The surface this binder covers is built mostly from helices, with aromatic and aliphatic side chains lying among charged ones. It belongs to a HEAT repeat domain-containing protein from Candidatus Micrarchaeota.

Target sequence: MSSAIGLKKDKLTAELKDADKRIKLARKGDYIALLKFIDNNSVSPEDKYSSILELLKITNSRQVGFRGLEYLISCINSKYSEEERMDRMRTMLKEIISQQLNSPMVRKAALAELETIG

Starting binder, a 74-residue minibinder: PRERVRRLLRRLMRELRRAARELAKKGNEDAFFDFFVSLKRELKRAARRNGVSFREQQRFLYELRREYDRLISQ

In silico complex, binder last:
Amino acid sequence: MSSAIGLKKDKLTAELKDADKRIKLARKGDYIALLKFIDNNSVSPEDKYSSILELLKITNSRQVGFRGLEYLISCINSKYSEEERMDRMRTMLKEIISQQLNSPMVRKAALAELETIG
Amino acid sequence: PRERVRRLLRRLMRELRRAARELAKKGNEDAFFDFFVSLKRELKRAARRNGVSFREQQRFLYELRREYDRLISQ
């Protein structure tokens, strides 16, 4: 349980719980908090990506969900070559679609993006 | 065709700013968000209709989202 992998999972769980509390409290405030998190240069791009991916699986905020999805899409578009980009995009979108528990609109948006990719 | 989509983007920006004054001012944040989503959809369709590349489409959508973020943060 004390492996580096286990420590990474524990951090992620804490971030998910913190994000969930904020989402339950206020919709506008949670959107602005997400914008501040994205703009925080002290957080690595990898940590931003994984945190937002997990947030999308549990959020019940339409605004947070759509903004987070756009962020993940932009990360893949900027990071990967054309050959790799589409497979990475499909994998990410399918994961969101299969795991989205709280917002049908976010699932629909992810499905629409997946269909656009073809 | 790219200029046609850019002109549409400028019009959608104006509509978004007007909606911010009307809907967000009255606390109708869900309605403001739904309006933004409808504008995004319109821009996507126009970009496809005009044969704009996927990358340029994403650039136009990014600009519209940046304006939404600015307006919601006021």
């Amino acid at each position: 349980m004390s492996s580096a992998i286990g420590l990474k999972k524990d951090k992620l769980t804490a971030e998910l719980k913190d994000a969930d509390k904020r989402i339950k409290l206020a919709r506008k405030g949670d959107y602005i908090a997400l914008l501040k998190f994205i703009d925080n240069n002290s957080v690595s791009p990898e940590d931003k990506y994984s945190s937002i991916l997990e947030l999308l699986k549990i959020t019940n905020s339409r605004q947070v969900g759509f903004r987070g999805l756009e962020y993940l899409i932009s990360c893949i578009n900027s990071k990967y070559s054309e050959e790799e980009r589409m497979d990475r995009m499909r994998t990410m979108l399918k994961e969101i679609i299969s795991q989205q528990l709280n917002s049908p609109m976010v699932r629909k948006a992810a499905l629409a993006e997946l269909e656009t990719i073809g | 065709p790219r200029e046609r989509v850019r002109r549409l983007l400028r019009r959608l920006m104006r509509e978004l700013r007007r909606a911010a004054r009307e809907l967000a001012k009255k606390g109708n944040e869900d309605a403001f968000f739904d309006f933004f989503v409808s504008l995004k959809r319109e821009l996507k369709r126009a970009a496809r209709r005009n044969g704009v590349s996927f990358r340029e489409q994403q650039r136009f959508l990014y600009e519209l989202r940046r304006e939404y973020d600015r307006l919601i943060s006021q």

The binder meets the target mainly through its second and third helices. All structures and binding outcomes here come from computation, not experiment. Each mutant is made from, and compared with, the best design so far, called the working design.

Is the binder predicted to bind better with arginine 65 to aspartate? No, worse. Arg65, in the third helix, forms a salt bridge with the target's Glu70 and lies against its Arg67 despite their like charges. The mutant cannot be placed reliably, perhaps because aspartate is short and would repel Glu70.

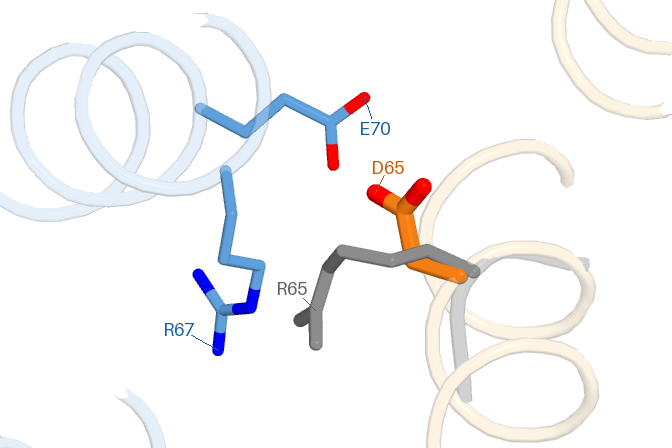
Arginine 65 to aspartate, overlaid on the earlier pose by the target's Arg67 and Glu70, with the old side chain gray, the new one orange and target residues blue. The close-ups each come from a single predicted structure, whose polar contacts are dashed; some don't hold up in repeat predictions, and the text doesn't count them.

Is tyrosine 68 to phenylalanine expected to increase affinity? No; a decrease is expected. Tyr68, also in the third helix, rests against the target's Tyr31 and hydrogen-bonds to its Gln63. Phenylalanine keeps the ring but lacks the hydroxyl, which may matter, though the mutant's position is too uncertain to tell.

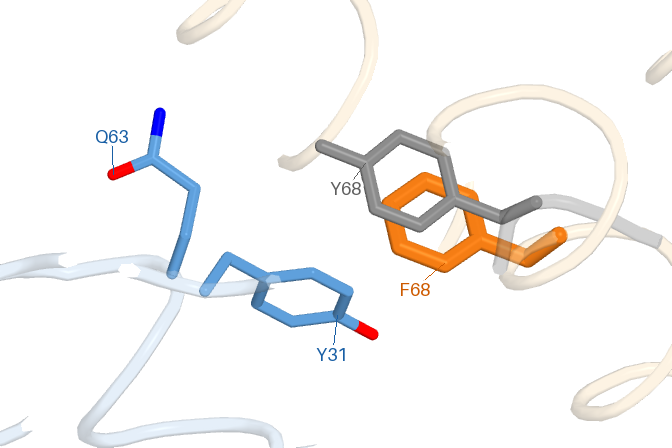
Tyrosine 68 to phenylalanine, with the target's Tyr31 and Gln63.

Suppose lysine 40 were changed to histidine. Would the predicted binding be poorer? No, better. In the second helix, Lys40 forms a salt bridge with the target's Glu70. His40 hydrogen-bonds to that glutamate instead and leans on the target's Phe66, which the binder's Phe36 now also reaches. The added ring packing probably helps, even though the binder's Tyr68 loses its hydrogen bond to the target's Gln63. This mutant becomes the working design.

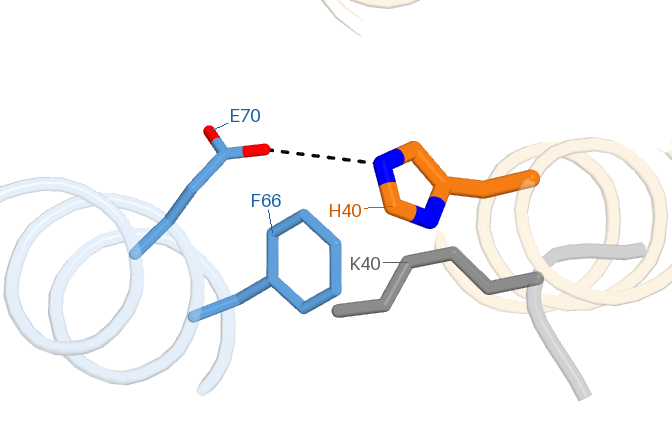
Lysine 40 to histidine, with the target's Phe66 and Glu70.

Does the binder do better with tyrosine 68 to isoleucine? No, its predicted binding is far worse. Tyr68 still lies against the target's Tyr31, and a branched aliphatic side chain may be a poor substitute for that aromatic contact. No dependable binding arrangement emerges.

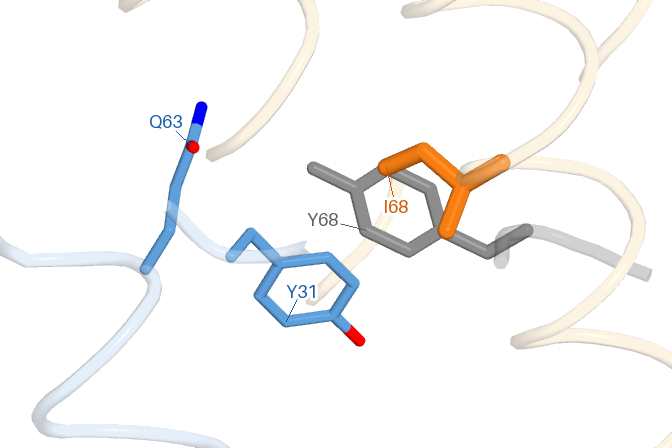
Tyrosine 68 to isoleucine, with the target's Tyr31 and Gln63.

Are aspartate 30 to tyrosine, aspartate 69 to serine and glutamine 74 to asparagine together expected to raise affinity? No; a large decrease is expected. Asp30, in the second helix, pairs with the target's Arg27 and Arg62. Asp69, in the third, hydrogen-bonds to the target's Tyr31 and contacts its Leu35, while the terminal Gln74 only grazes its Lys28. Losing the carboxylates is a plausible cause, but the mutant's placement is unresolved and no mutation can be singled out.

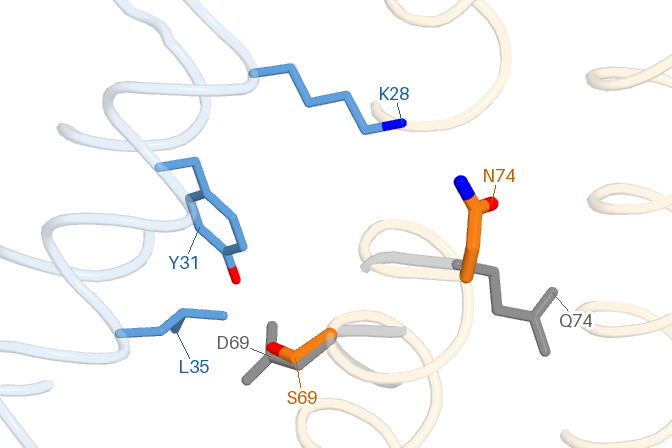
Aspartate 69 to serine and glutamine 74 to asparagine, overlaid on the earlier pose by the target's Lys28, Tyr31 and Leu35.

Suppose the binder carried phenylalanine 54 to leucine and tyrosine 68 to valine. Would it be a poorer binder? Yes, it is predicted to be far poorer. Both third-helix rings touch the target, Phe54 at Asn77 and Tyr68 at Tyr31. The smaller replacements may leave gaps, although the model offers no trustworthy complex in which to check.

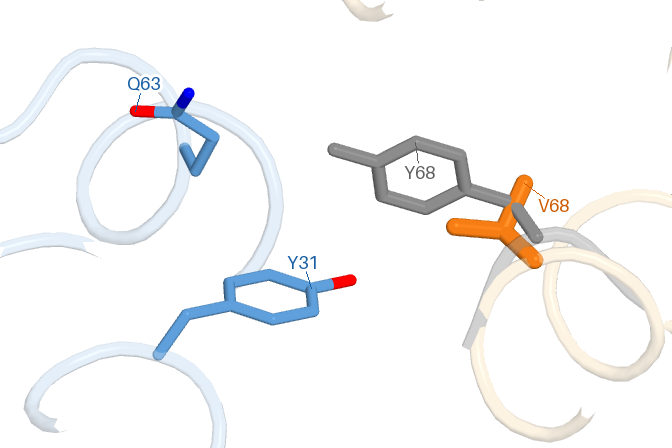
Tyrosine 68 to valine, overlaid on the earlier pose by the target's Tyr31 and Gln63.

Is binding predicted to improve with phenylalanine 54 to methionine, arginine 65 to glutamate and aspartate 69 to glutamate? No, it gets worse, and the binder shifts. Met54 keeps the contact with the target's Asn77. Glu65 gives up the target's Glu70 for a salt bridge with its Arg67 and contact with its Leu35. Glu69 lies against the target's Ile32 and Leu35 but loses the hydrogen bond to its Tyr31. The binder's Lys44 and Arg66 gain salt bridges to the target's Glu70 and Asp39, yet the new charge pairs apparently do not repay what is lost.

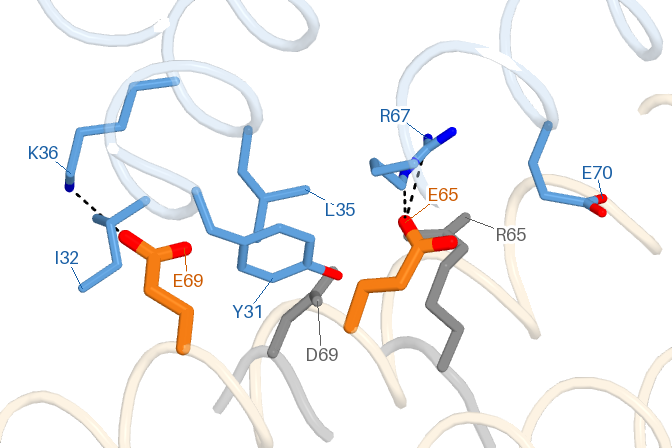
Arginine 65 to glutamate and aspartate 69 to glutamate, with the target's Tyr31, Ile32, Leu35, Lys36, Arg67 and Glu70.

Is an increase in affinity expected from phenylalanine 33 to proline with aspartate 69 to glutamate? No; a steep drop is expected. Phe33 nestles among the target's Arg62, Gln63 and Phe66. Proline removes that ring and tends to disrupt helices, while the longer Glu69 may again miss the hydrogen bond to the target's Tyr31. Either could contribute, as the model cannot settle where this mutant sits.

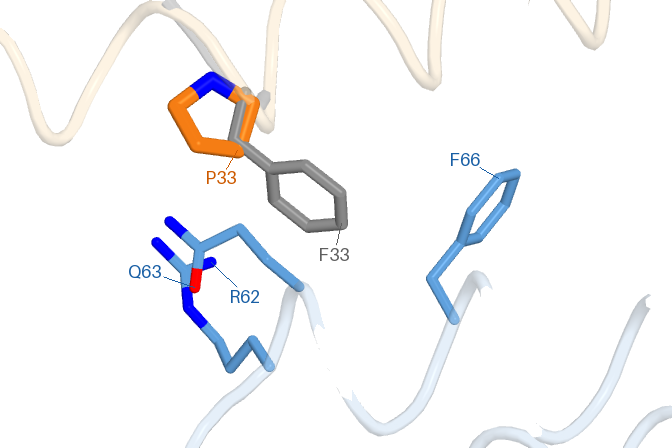
Phenylalanine 33 to proline, overlaid on the earlier pose by the target's Arg62, Gln63 and Phe66.

Suppose histidine 40 to aspartate, arginine 65 to isoleucine and tyrosine 68 to leucine were all present. Would modelled binding suffer? Yes, greatly. His40 and Arg65 both engage the target's Glu70, which aspartate would tend to repel and isoleucine cannot pair with. Leu68 also removes the ring beside the target's Tyr31. With no reliable complex, the share of each mutation is unknown.

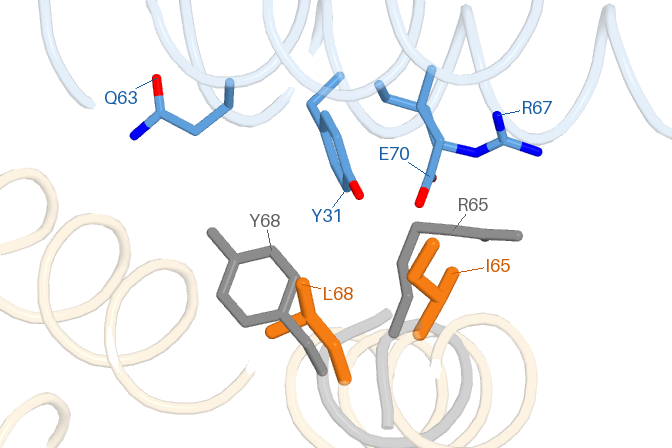
Arginine 65 to isoleucine and tyrosine 68 to leucine, overlaid on the earlier pose by the target's Tyr31, Gln63, Arg67 and Glu70.

Does the binder bind better with glycine 27 to glutamate and phenylalanine 33 to tyrosine? No, the prediction is far worse, and the docking is uncertain. Gly27, in a loop, makes a backbone hydrogen bond to the target's Lys24. Glutamate may restrict that loop, or the added hydroxyl at position 33 may fit badly among the target's Arg62, Gln63 and Phe66.

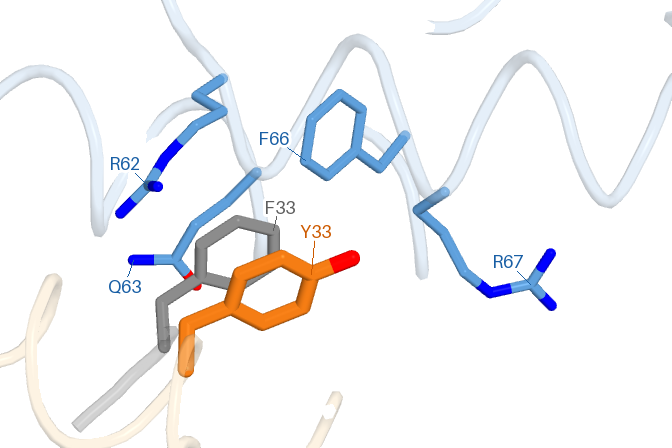
Phenylalanine 33 to tyrosine, with the target's Arg62, Gln63, Phe66 and Arg67.

Are valine 37 to tyrosine and aspartate 69 to valine expected to increase affinity? No; a large decrease is expected. Val37, in the second helix, sits against the target's Phe66, where tyrosine may be too bulky. Valine at 69 cannot reproduce aspartate's hydrogen bond to the target's Tyr31. Both explanations are tentative, since the mutant finds no clear seat.

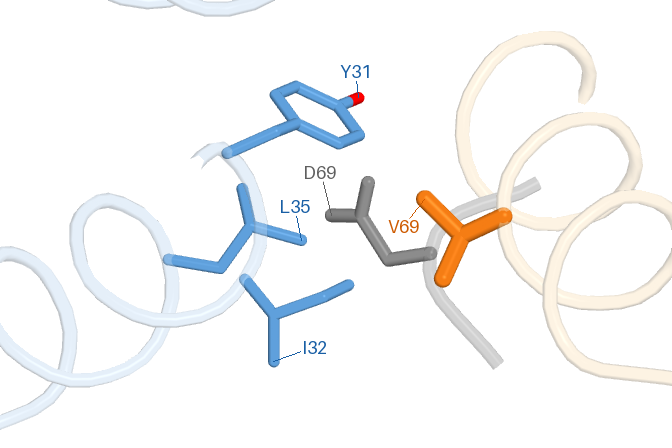
Aspartate 69 to valine, with the target's Tyr31, Ile32 and Leu35.

Suppose the mutations were alanine 24 to leucine, histidine 40 to phenylalanine and arginine 65 to threonine. Would the binder be poorer? Yes, much poorer by prediction, with no well-defined complex. Ala24, in the first helix, has no lasting contact with the target. Phe40 keeps a ring but cannot hydrogen-bond to the target's Glu70, and Thr65 lacks arginine's reach and charge, so a weaker hold on that glutamate is one possible cause.

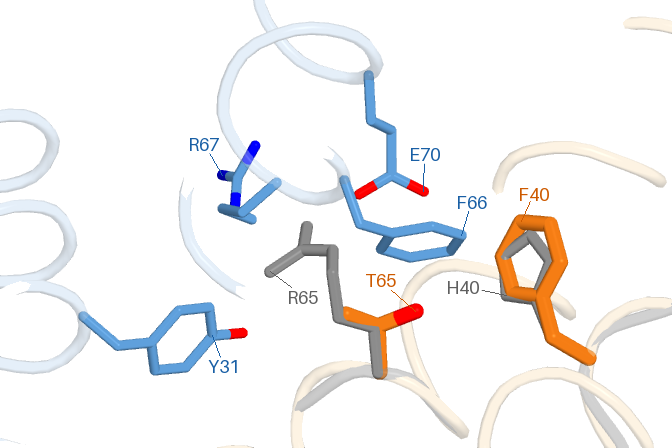
Arginine 65 to threonine and histidine 40 to phenylalanine, overlaid on the earlier pose by the target's Tyr31, Phe66, Arg67 and Glu70.

Is predicted binding better with phenylalanine 54 to tyrosine and serine 73 to alanine? Yes, better. Whereas Phe54 touches the target's Asn77, Tyr54 lies against its Met86, Met89 and Ile117 and hydrogen-bonds to its Glu113. Tyrosine suits a hydrophobic patch with an acidic edge. Position 73 only brushes the target before and after, and the binder's Arg55 now comes near the target's like-charged Arg85. The contacts point to Tyr54, though it is not tested alone. Both mutations enter the working design.

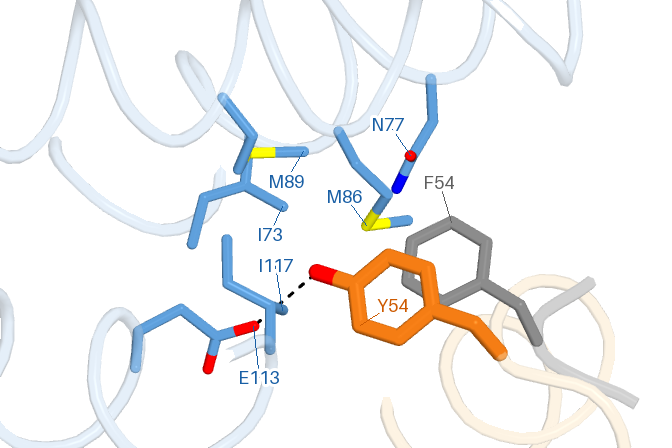
Phenylalanine 54 to tyrosine, with the old binder overlaid on the new pose by the target's Ile73, Asn77, Met86, Met89, Glu113 and Ile117.

Is affinity expected to rise with phenylalanine 33 to methionine and tyrosine 54 to arginine? No; a large fall is expected. Phe33 by now reaches the target's Met105 as well, and flexible methionine may fill its space less well. Arg54 would bring a charge to the hydrophobic patch that Tyr54 covers. The mutant's contacts cannot be determined with confidence.

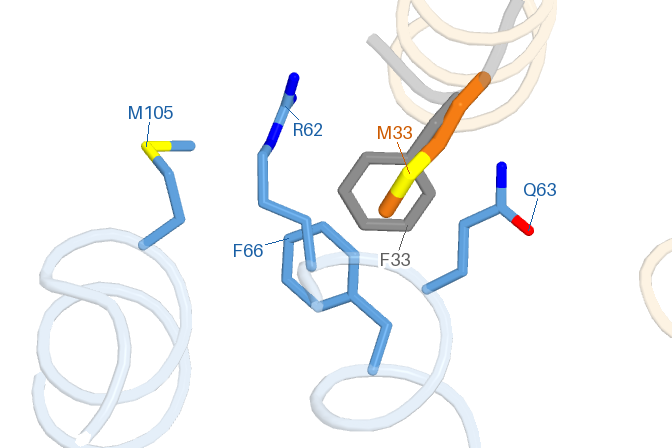
Phenylalanine 33 to methionine, with the target's Arg62, Gln63, Phe66 and Met105.

Suppose tyrosine 54 to phenylalanine, arginine 65 to histidine and isoleucine 72 to glutamine were combined. Would the predicted binding be poorer? Yes, far poorer. Phe54 cannot hydrogen-bond to the target's Glu113, His65 has less reach toward its Arg67 and Glu70, and Gln72 replaces a hydrophobic contact with its Tyr31 by a polar side chain. The mutant has no convincing placement. Since earlier designs dock with Phe54, that reversal alone is an unlikely explanation.

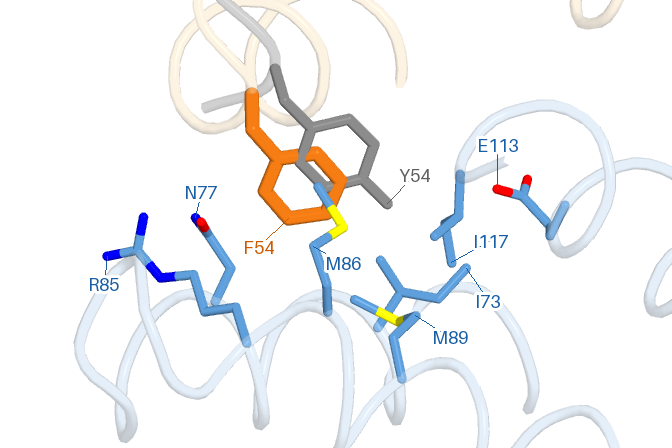
Tyrosine 54 to phenylalanine, with the target's Ile73, Asn77, Arg85, Met86, Met89, Glu113 and Ile117.

Does the binder bind better with tyrosine 68 to lysine? No, it is predicted to bind far worse. Where Tyr68 rests against the target's Tyr31, Lys68 only skims that residue and the target's Gln63. A slender, charged chain apparently cannot replace the broad ring.

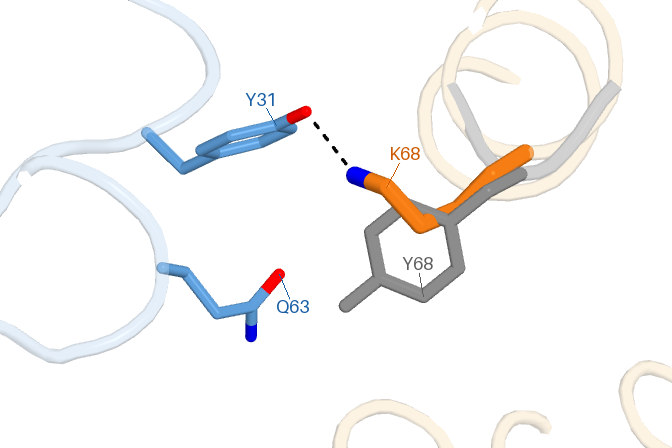
Tyrosine 68 to lysine, with the target's Tyr31 and Gln63.

Are serine 38 to alanine, arginine 48 to lysine and glutamine 58 to arginine expected to increase affinity? Yes, an increase is expected. Gln58, in the third helix, makes only glancing contacts, but Arg58 forms salt bridges with the target's Glu70 and Glu113 and lies along its Ile73. In the second helix, position 38 has no persistent target contact either way, and Lys48 gives up arginine's contact with the target's Thr116, which the binder's Lys44 and Tyr54 now touch. The binder's Asp30 loses its salt bridge to the target's Arg62. A long cation between glutamates is the likeliest source of the gain, though the mutations are not separated. All are kept.

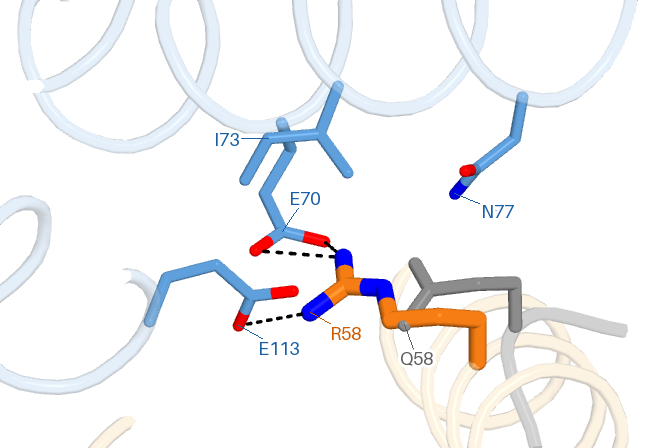
Glutamine 58 to arginine, with the target's Glu70, Ile73, Asn77 and Glu113.

This mutant is the best design overall, with a confidently modelled interface and far better predicted binding than the start. It carries Ala38, His40, Lys48, Tyr54, Arg58 and Ala73.

Final binder: PRERVRRLLRRLMRELRRAARELAKKGNEDAFFDFFVALHRELKRAAKRNGVSYREQRRFLYELRREYDRLIAQ

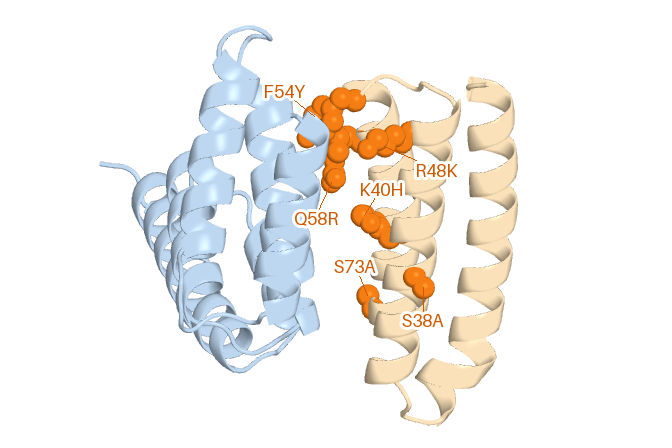
The whole final complex, with the target pale blue, the binder pale orange and side chains that differ from the start as orange spheres.

The predictions favor a binder that covers the target's Phe66 with Phe33, Phe36, Val37 and His40, and its Tyr31 with Tyr68, Asp69 and Ile72. Single mutations give the firmest evidence: histidine is preferred to lysine at 40, and tyrosine to phenylalanine, isoleucine or lysine at 68. Combined mutations suggest keeping phenylalanine at 33 and a short hydrogen-bonding acid at 69, and using tyrosine at 54 for the target's hydrophobic patch beside Glu113.

The target's Glu70 and Glu113 appear to want long, positive side chains, supplied by the binder's Arg58, Arg65 and Lys44, while the target's Arg62 pairs with the binder's Asp34. The predictions argue against acids at binder position 65 and against losing the ring at 68 and, less directly, against proline at 33, bulk at 37 and a charge at 54.